# Designing a minibinder against RecX

The target is the regulatory protein RecX from Gammaproteobacteria: MRLLARREHSARELAHKLAARGCAASTIDELLQALRQEGLQSDARFAESHARSRVERGYGPLKIRAELAERGVDEGLIEEALAPWSESWMELARGQWQKRFGQPPADRAAWAKQARFLQGRGFPSGLISRLMNEIERDTE

The starting binder has 67 residues: MSLEEAVALFVSLLRITKADVDAMEREVAAKLGDNLPDEDLYYNAADDWPERLVDDRIAEFVRRVNQ

Structure prediction before any mutation:
Amino acid sequence: MRLLARREHSARELAHKLAARGCAASTIDELLQALRQEGLQSDARFAESHARSRVERGYGPLKIRAELAERGVDEGLIEEALAPWSESWMELARGQWQKRFGQPPADRAAWAKQARFLQGRGFPSGLISRLMNEIERDTE
Amino acid sequence: MSLEEAVALFVSLLRITKADVDAMEREVAAKLGDNLPDEDLYYNAADDWPERLVDDRIAEFVRRVNQ
Repeated sequence: MRLLARREHSARELAHKLAARGCAASTIDELLQALRQEGLQSDARFAESHARSRVERGYGPLKIRAELAERGVDEGLIEEALAPWSESWMELARGQWQKRFGQPPADRAAWAKQARFLQGRGFPSGLISRLMNEIERDTE
Repeated sequence: MSLEEAVALFVSLLRITKADVDAMEREVAAKLGDNLPDEDLYYNAADDWPERLVDDRIAEFVRRVNQ
């Protein structure tokens, strides 16, 4: 997808926006079916594009998964959209930590603050715990 | 309006053009100034503008379909 061509949308998002403006339900259904048949709308492409954009902005898998589910994307497509980063979440989380903090926590309060930041970005608590252990080990 | 005509109209109205991108960049720069030291603020502003554009274009589409 190119920025100058069009923006991807989920089917649920388009249906909601059309209905909110008074488009009849039968017209919405026919339009969406035609767009899908022509390849002009795809939840798969939306999910892939959304995931890539959110990863670039430093978000983790839990937040991205929740955002895609809210937009009506099927679980199988969510897993496919996240698959390219399945081996990268630790490195991505470390990059976000390095950018925001860059220093190991000096005490438990700093540890909790750093962990809360990463949790807010949508990284799983098990991954955060492993990352924080590695950070402490690496500074010794 | 035929289904084929409605599809073509929808695609045309929802296409993001170079002029649209230029307008977005001007609006984002105005909100954040010439220096953009926080990438999160830039991406948040850049995400909001396309959503408003899509909403406006869908409103126009529905107006034409309902005529």

The site is mostly helical. The target's Leu14, Leu18, Leu31 and Leu35 form a hydrophobic patch, met by the binder's first and third helices. The third helix also reaches the target's basic Lys17, Arg21, Arg57, Lys99 and Arg121.

All structures and binding effects here, however plausible, are computed predictions, not measurements. Each mutant is made from the current lead, initially the starting binder, and compared with it. Mutations are always in the binder.

1. Should isoleucine 58 to threonine, with phenylalanine 61 to leucine, go into affinity maturation? No; the pair is predicted to undermine binding severely. Thr58 keeps isoleucine's contacts with the target's Lys17 and Leu18 and adds Arg21. Leu61 only grazes the target's Leu18 and Leu31, where the ring sat snugly, and the binder's Phe10 loses Leu31. Poorer coverage of the leucine patch probably outweighs new contacts elsewhere, though neither mutation can be blamed alone.

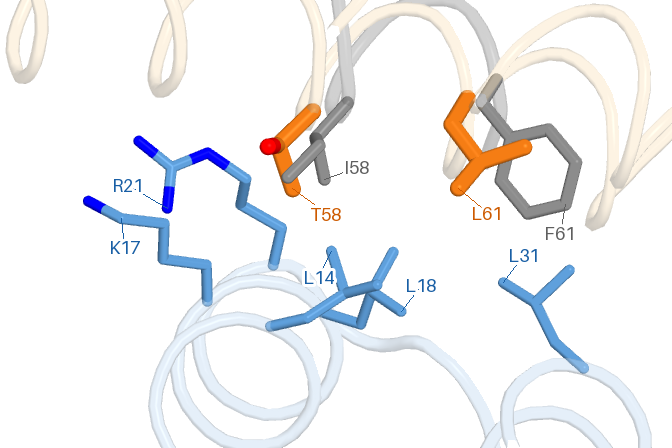
Isoleucine 58 to threonine and phenylalanine 61 to leucine near the target's Lys17, Leu18, Arg21 and Leu31, with old side chains gray, new ones orange and target residues blue. Throughout, dashed lines are the polar contacts of just the one model drawn; only those that persist from model to model count as bonds in the text.

2. If glutamate 39 to phenylalanine and aspartate 40 to glutamate were the only differences, would binding remain the same? Yes, it is predicted to stay about level. The salt bridges to the target's Lys99 and Arg121 disappear, and neither new residue finds a lasting partner. Exposed salt bridges compete with water, which may explain why these seem dispensable.

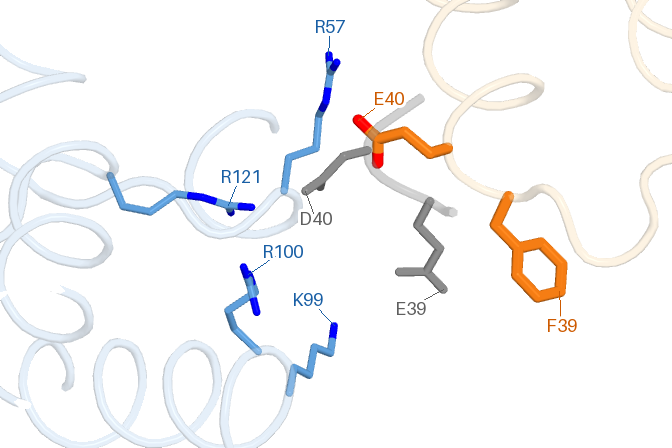
Glutamate 39 to phenylalanine and aspartate 40 to glutamate near the target's Lys99 and Arg121.

3. Were the binder to carry aspartate 40 to tyrosine and aspartate 47 to tyrosine, how would it fare? Predicted binding is on par with the current lead. Salt bridges to the target's Arg121 and Arg57 go. Tyr40 makes no stable contact, while Tyr47 rests against the target's Ser53. Gains and losses may roughly cancel.

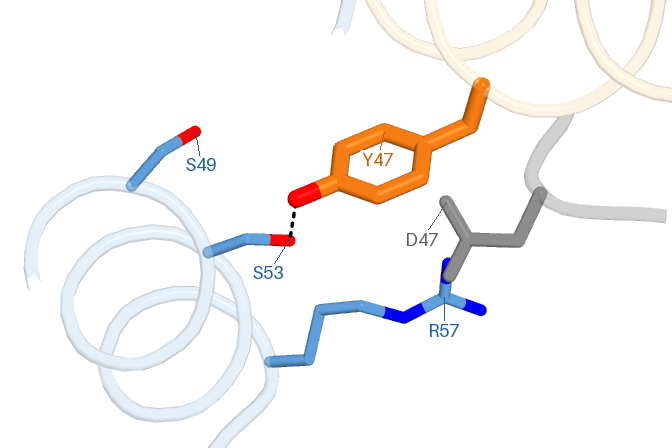
Aspartate 47 to tyrosine near the target's Ser53 and Arg57.

4. Does the phenylalanine 61 to methionine mutant outperform the current lead? No, its predicted binding is far worse. The ring lay against the target's Leu18 and Leu31; with methionine, no reliable bound arrangement emerges. Methionine is hydrophobic too, so the patch seems to need the ring's broad, rigid shape.

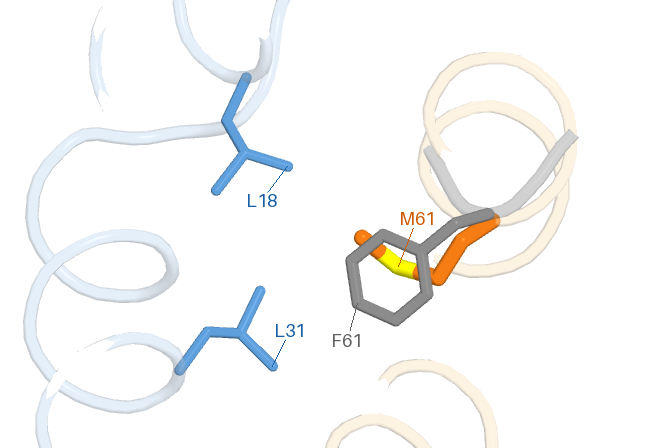
Phenylalanine 61 to methionine near the target's Leu18 and Leu31.

5. Does alanine 6 to lysine help, hurt or make no difference? It helps predicted binding, and this mutant becomes the current lead. Alanine only brushed the target's Leu31, whereas lysine lies against the target's Thr27. No salt bridge appears, so the benefit may come from its long hydrocarbon stem extending the contact surface.

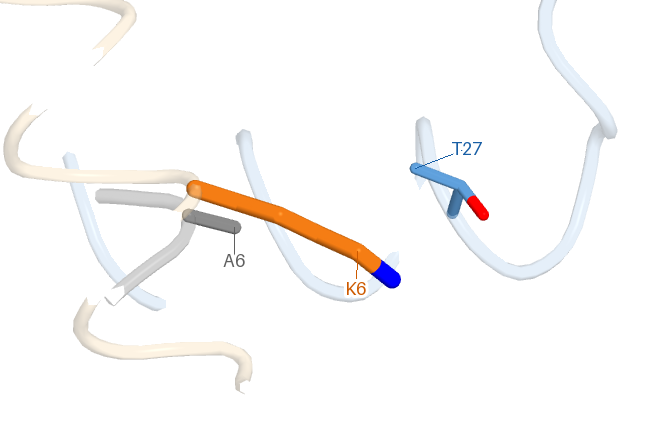
Alanine 6 to lysine beside the target's Thr27.

6. Should lysine 18 to glutamate go forward? It is optional, since predicted binding is essentially unaffected, and it is left out. Lysine had no regular partner, while glutamate pairs with the target's Arg2. The binder's Pro50 and Glu51 gain contacts and its Leu3 loses one, with no evident net benefit.

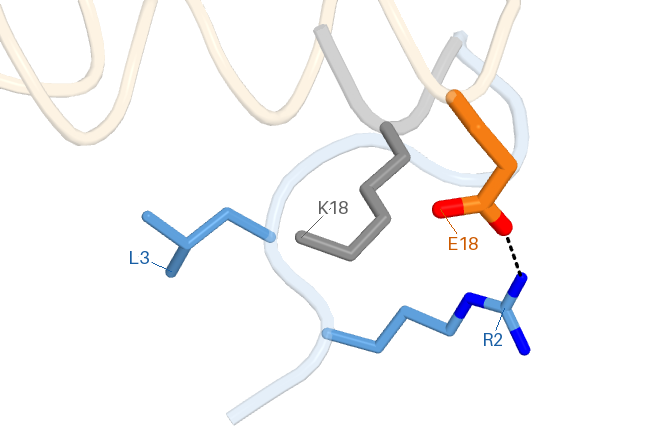
Lysine 18 to glutamate near the target's Arg2 and Leu3.

7. With only asparagine 44 to leucine and phenylalanine 61 to threonine changed, would binding hold steady? No, it is predicted to fall sharply, and the binder cannot be placed with confidence. Asn44 had no consistent contact, whereas Phe61 covered the target's Leu18 and Leu31. Given mutant 4, losing the ring is the likelier cause, although Leu44 is untested alone.

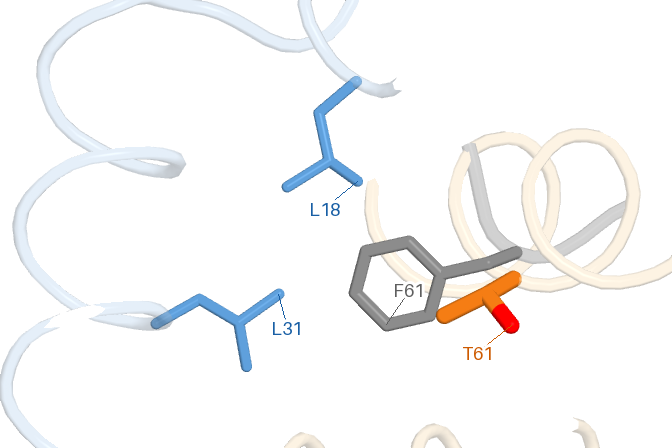
Phenylalanine 61 to threonine near the target's Leu18 and Leu31.

8. How would a binder carrying tyrosine 43 to lysine fare? It is expected to match the current lead. Tyrosine leaned on the target's Arg57, which lysine scarcely reaches. Elsewhere, the target's Arg7 trades contact with the binder's Ile16 for a salt bridge with Glu51. The ring at 43 appears nonessential.

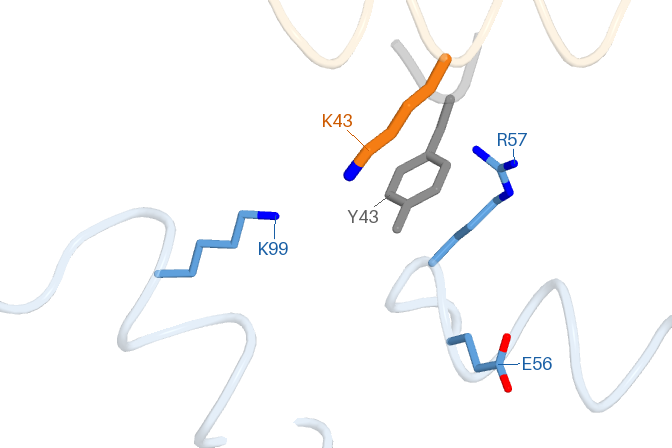
Tyrosine 43 to lysine near the target's Glu56, Arg57 and Lys99.

9. Does the alanine 8 to serine mutant outperform the current lead? No, they are predicted to bind alike. Neither residue engages the target consistently, so the added hydroxyl presumably has little to act on.

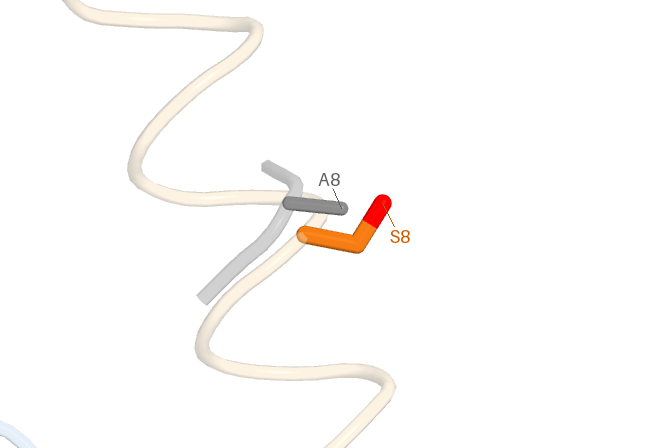
Alanine 8 to serine, with no target residue close enough to draw.

10. Is tyrosine 43 to tryptophan helpful, harmful or neutral? It is neutral for predicted binding. Both rings rest on the target's Arg57. Aromatic faces suit arginine's flat, charged tip, but as lysine does equally well, this contact probably contributes little.

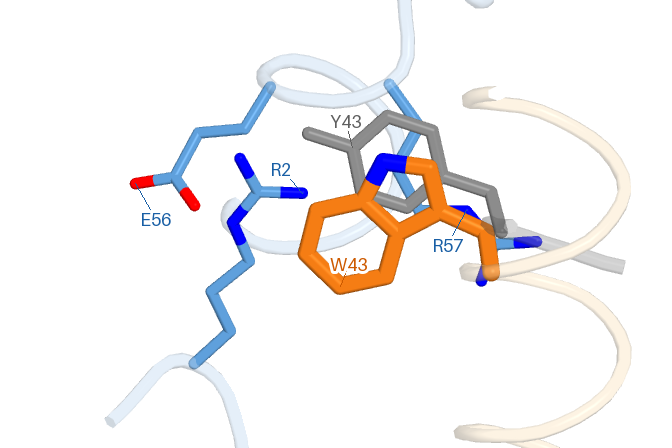
Tyrosine 43 to tryptophan near the target's Glu56 and Arg57.

11. Should glutamate 39 to proline, with valine 54 to leucine, enter affinity maturation? The pair is optional and is not kept; modelled binding hardly moves. Proline gives up the salt bridge to the target's Lys99, while leucine preserves valine's contacts with the target's His9 and Lys17. That spot apparently accepts either branched hydrophobic residue.

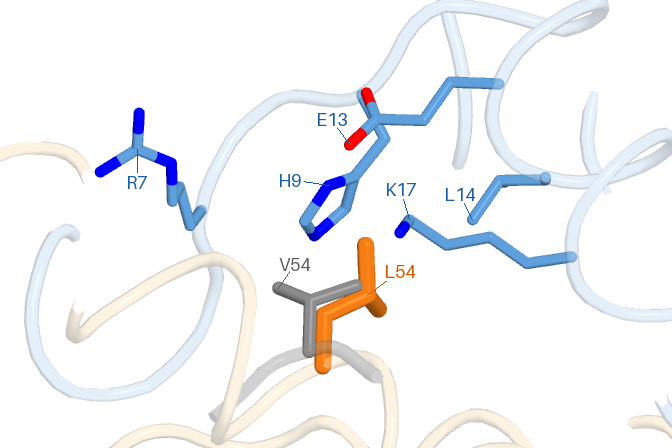
Valine 54 to leucine near the target's His9 and Lys17.

12. If glutamate 51 to glutamine were the only difference, would binding remain the same? Yes, roughly so in the prediction. The salt bridge to the target's Lys17 gives way to faint contacts with its Arg7, Glu13 and Lys17. Removing the charge may also ease repulsion from Glu13, offsetting the loss.

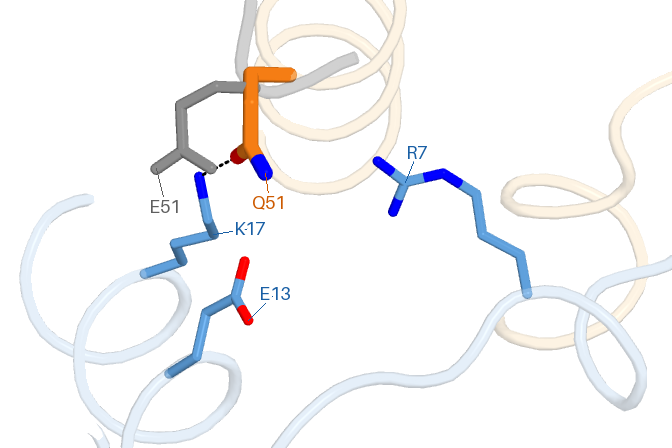
Glutamate 51 to glutamine near the target's Arg7, Glu13 and Lys17.

13. How would the binder fare with isoleucine 16 to leucine and aspartate 40 to glutamate? It is predicted to keep pace with the current lead. Loop residue 16 leaves the target's Arg7 and just brushes its Leu3. Glu40 skims the target's Tyr59 and Arg121 without aspartate's salt bridge. Neither original contact seems critical.

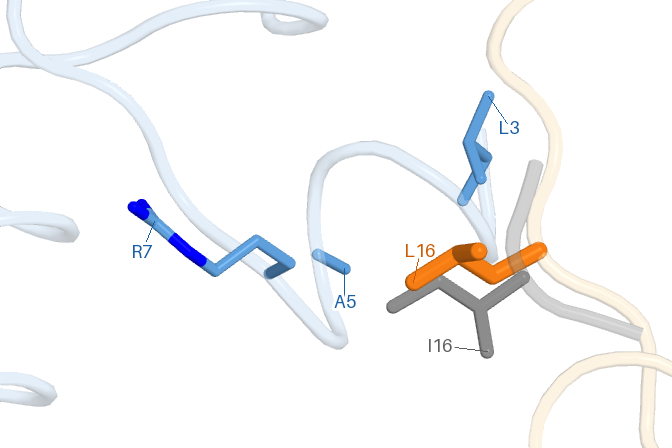
Isoleucine 16 to leucine near the target's Leu3, Ala5 and Arg7.

14. Does aspartate 47 to tyrosine, on its own, beat the current lead? No, computed binding is similar. The salt bridge to the target's Arg57 is exchanged for glancing contacts with its Arg7, His50, Ser53 and Arg71, and the binder's Ile16 loses Arg7. As in mutant 3, the acid seems replaceable.

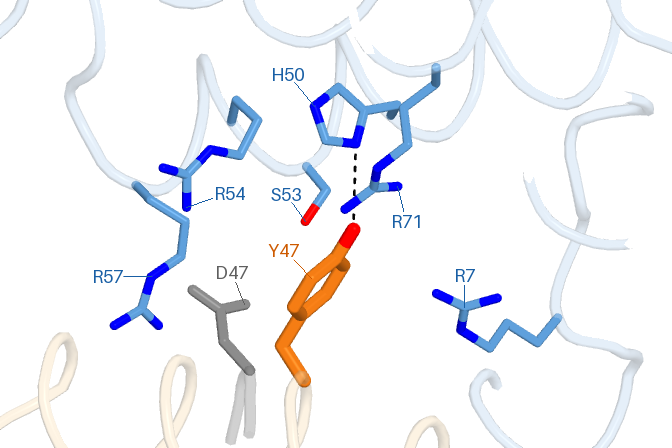
Aspartate 47 to tyrosine near the target's Arg7, His50, Ser53, Arg57 and Arg71.

15. Do threonine 17 to tryptophan and lysine 18 to valine together help, hurt or change nothing? They hurt predicted binding badly. Neither original residue had a steady partner; now Trp17 meets the target's Arg7 and His9, and Val18 its Arg6. But the binder shifts, and its Leu3, Lys6 and Phe10 lose the target's Ala34, Thr27 and Leu14, respectively. The new contacts seem to come at the first helix's expense.

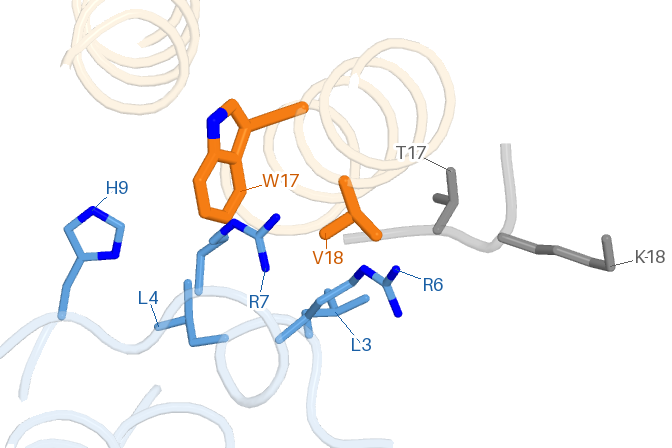
Threonine 17 to tryptophan and lysine 18 to valine near the target's Arg6, Arg7 and His9, with the old binder overlaid on the new pose.

16. Should aspartate 40 to tyrosine, with proline 50 to phenylalanine, go forward? Yes; the pair is predicted to boost binding greatly and becomes the current lead. In place of aspartate's salt bridge to Arg121, Tyr40 nestles against the target's Arg57 and Arg121 and hydrogen-bonds to Gln96, Arg121 and the Arg57 backbone. Phe50 meets the target's Arg7, where proline had no firm contact, and the binder's Phe10 gains the target's Leu18. Rings suit arginines, and removing proline may steady the third helix. Tyr40 found no partner in mutant 3, however, and Phe50 is untested alone, so the credit belongs to the pair.

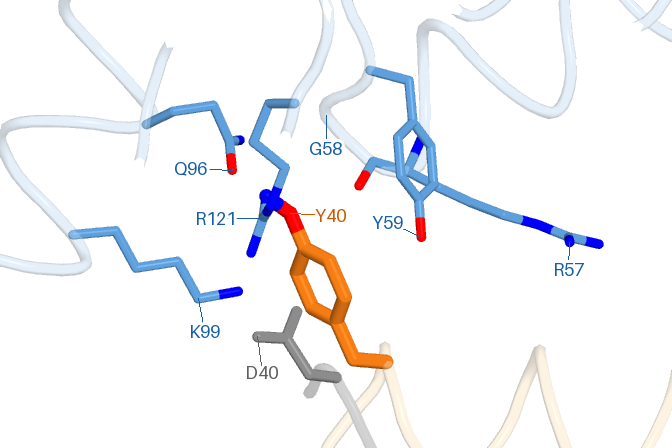
Aspartate 40 to tyrosine near the target's Arg57, Gln96 and Arg121.

17. With valine 7 to asparagine as the only change, would binding stay the same? No, it is predicted to drop steeply. Valine lightly touches the target's Leu31, Ala34, Leu35, Glu38 and Leu40; asparagine keeps only the first two. The binder's Phe10 loses the target's Leu14, though Asp47 gains a salt bridge to the target's Arg7. A polar amide probably suits this largely greasy spot poorly.

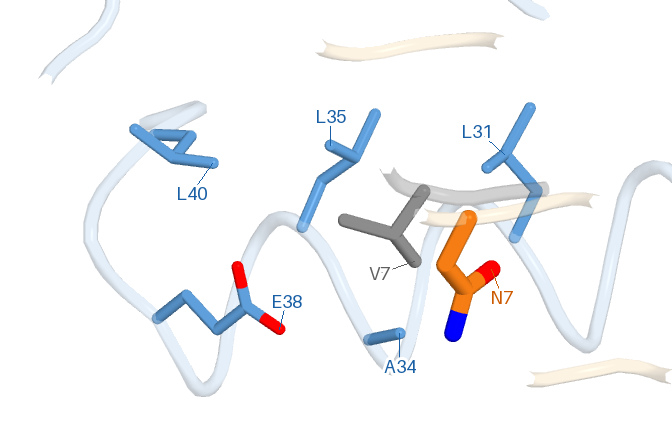
Valine 7 to asparagine near the target's Leu31, Ala34, Leu35, Glu38 and Leu40.

18. Were the current lead to carry alanine 8 to serine, how would it fare? Predicted binding is much the same, so alanine stays. As in mutant 9, neither side chain holds a contact with the target.

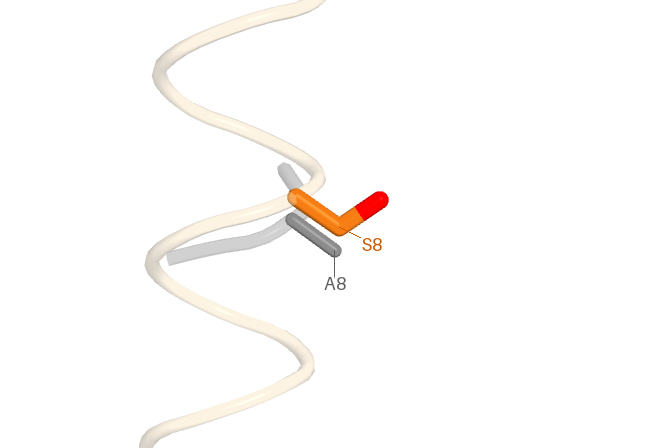
Alanine 8 to serine, with no target residue within drawing range.

The best design is mutant 16, carrying alanine 6 to lysine, aspartate 40 to tyrosine and proline 50 to phenylalanine. It is predicted to bind far better than the start, with a confidently modelled interface.

Its sequence is: MSLEEKVALFVSLLRITKADVDAMEREVAAKLGDNLPDEYLYYNAADDWFERLVDDRIAEFVRRVNQ

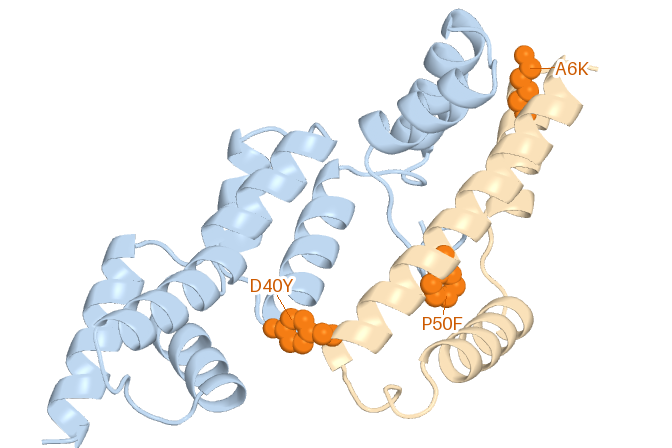
The final complex, with the target pale blue, the binder pale orange and side chains that differ from the start as orange spheres.

For this target, the predictions favor a well-covered leucine patch. Keep the binder's Phe61 against the target's Leu18 and Leu31, and nonpolar Val7 at the patch's edge. Phe10 and Ile58 also cover it, though neither is tested alone. Around that core, the predictions favor long Lys6 against the target's Thr27, and aromatic Tyr40 and Phe50 together against the target's arginines.

Binder positions 8, 39, 43, 47, 51 and 54 tolerate the substitutions tried, and the salt bridges tested seem to matter little. Avoid losing the ring at 61, putting a polar amide at 7, or combining Trp17 with Val18, which shifts the binder and costs the first helix contacts.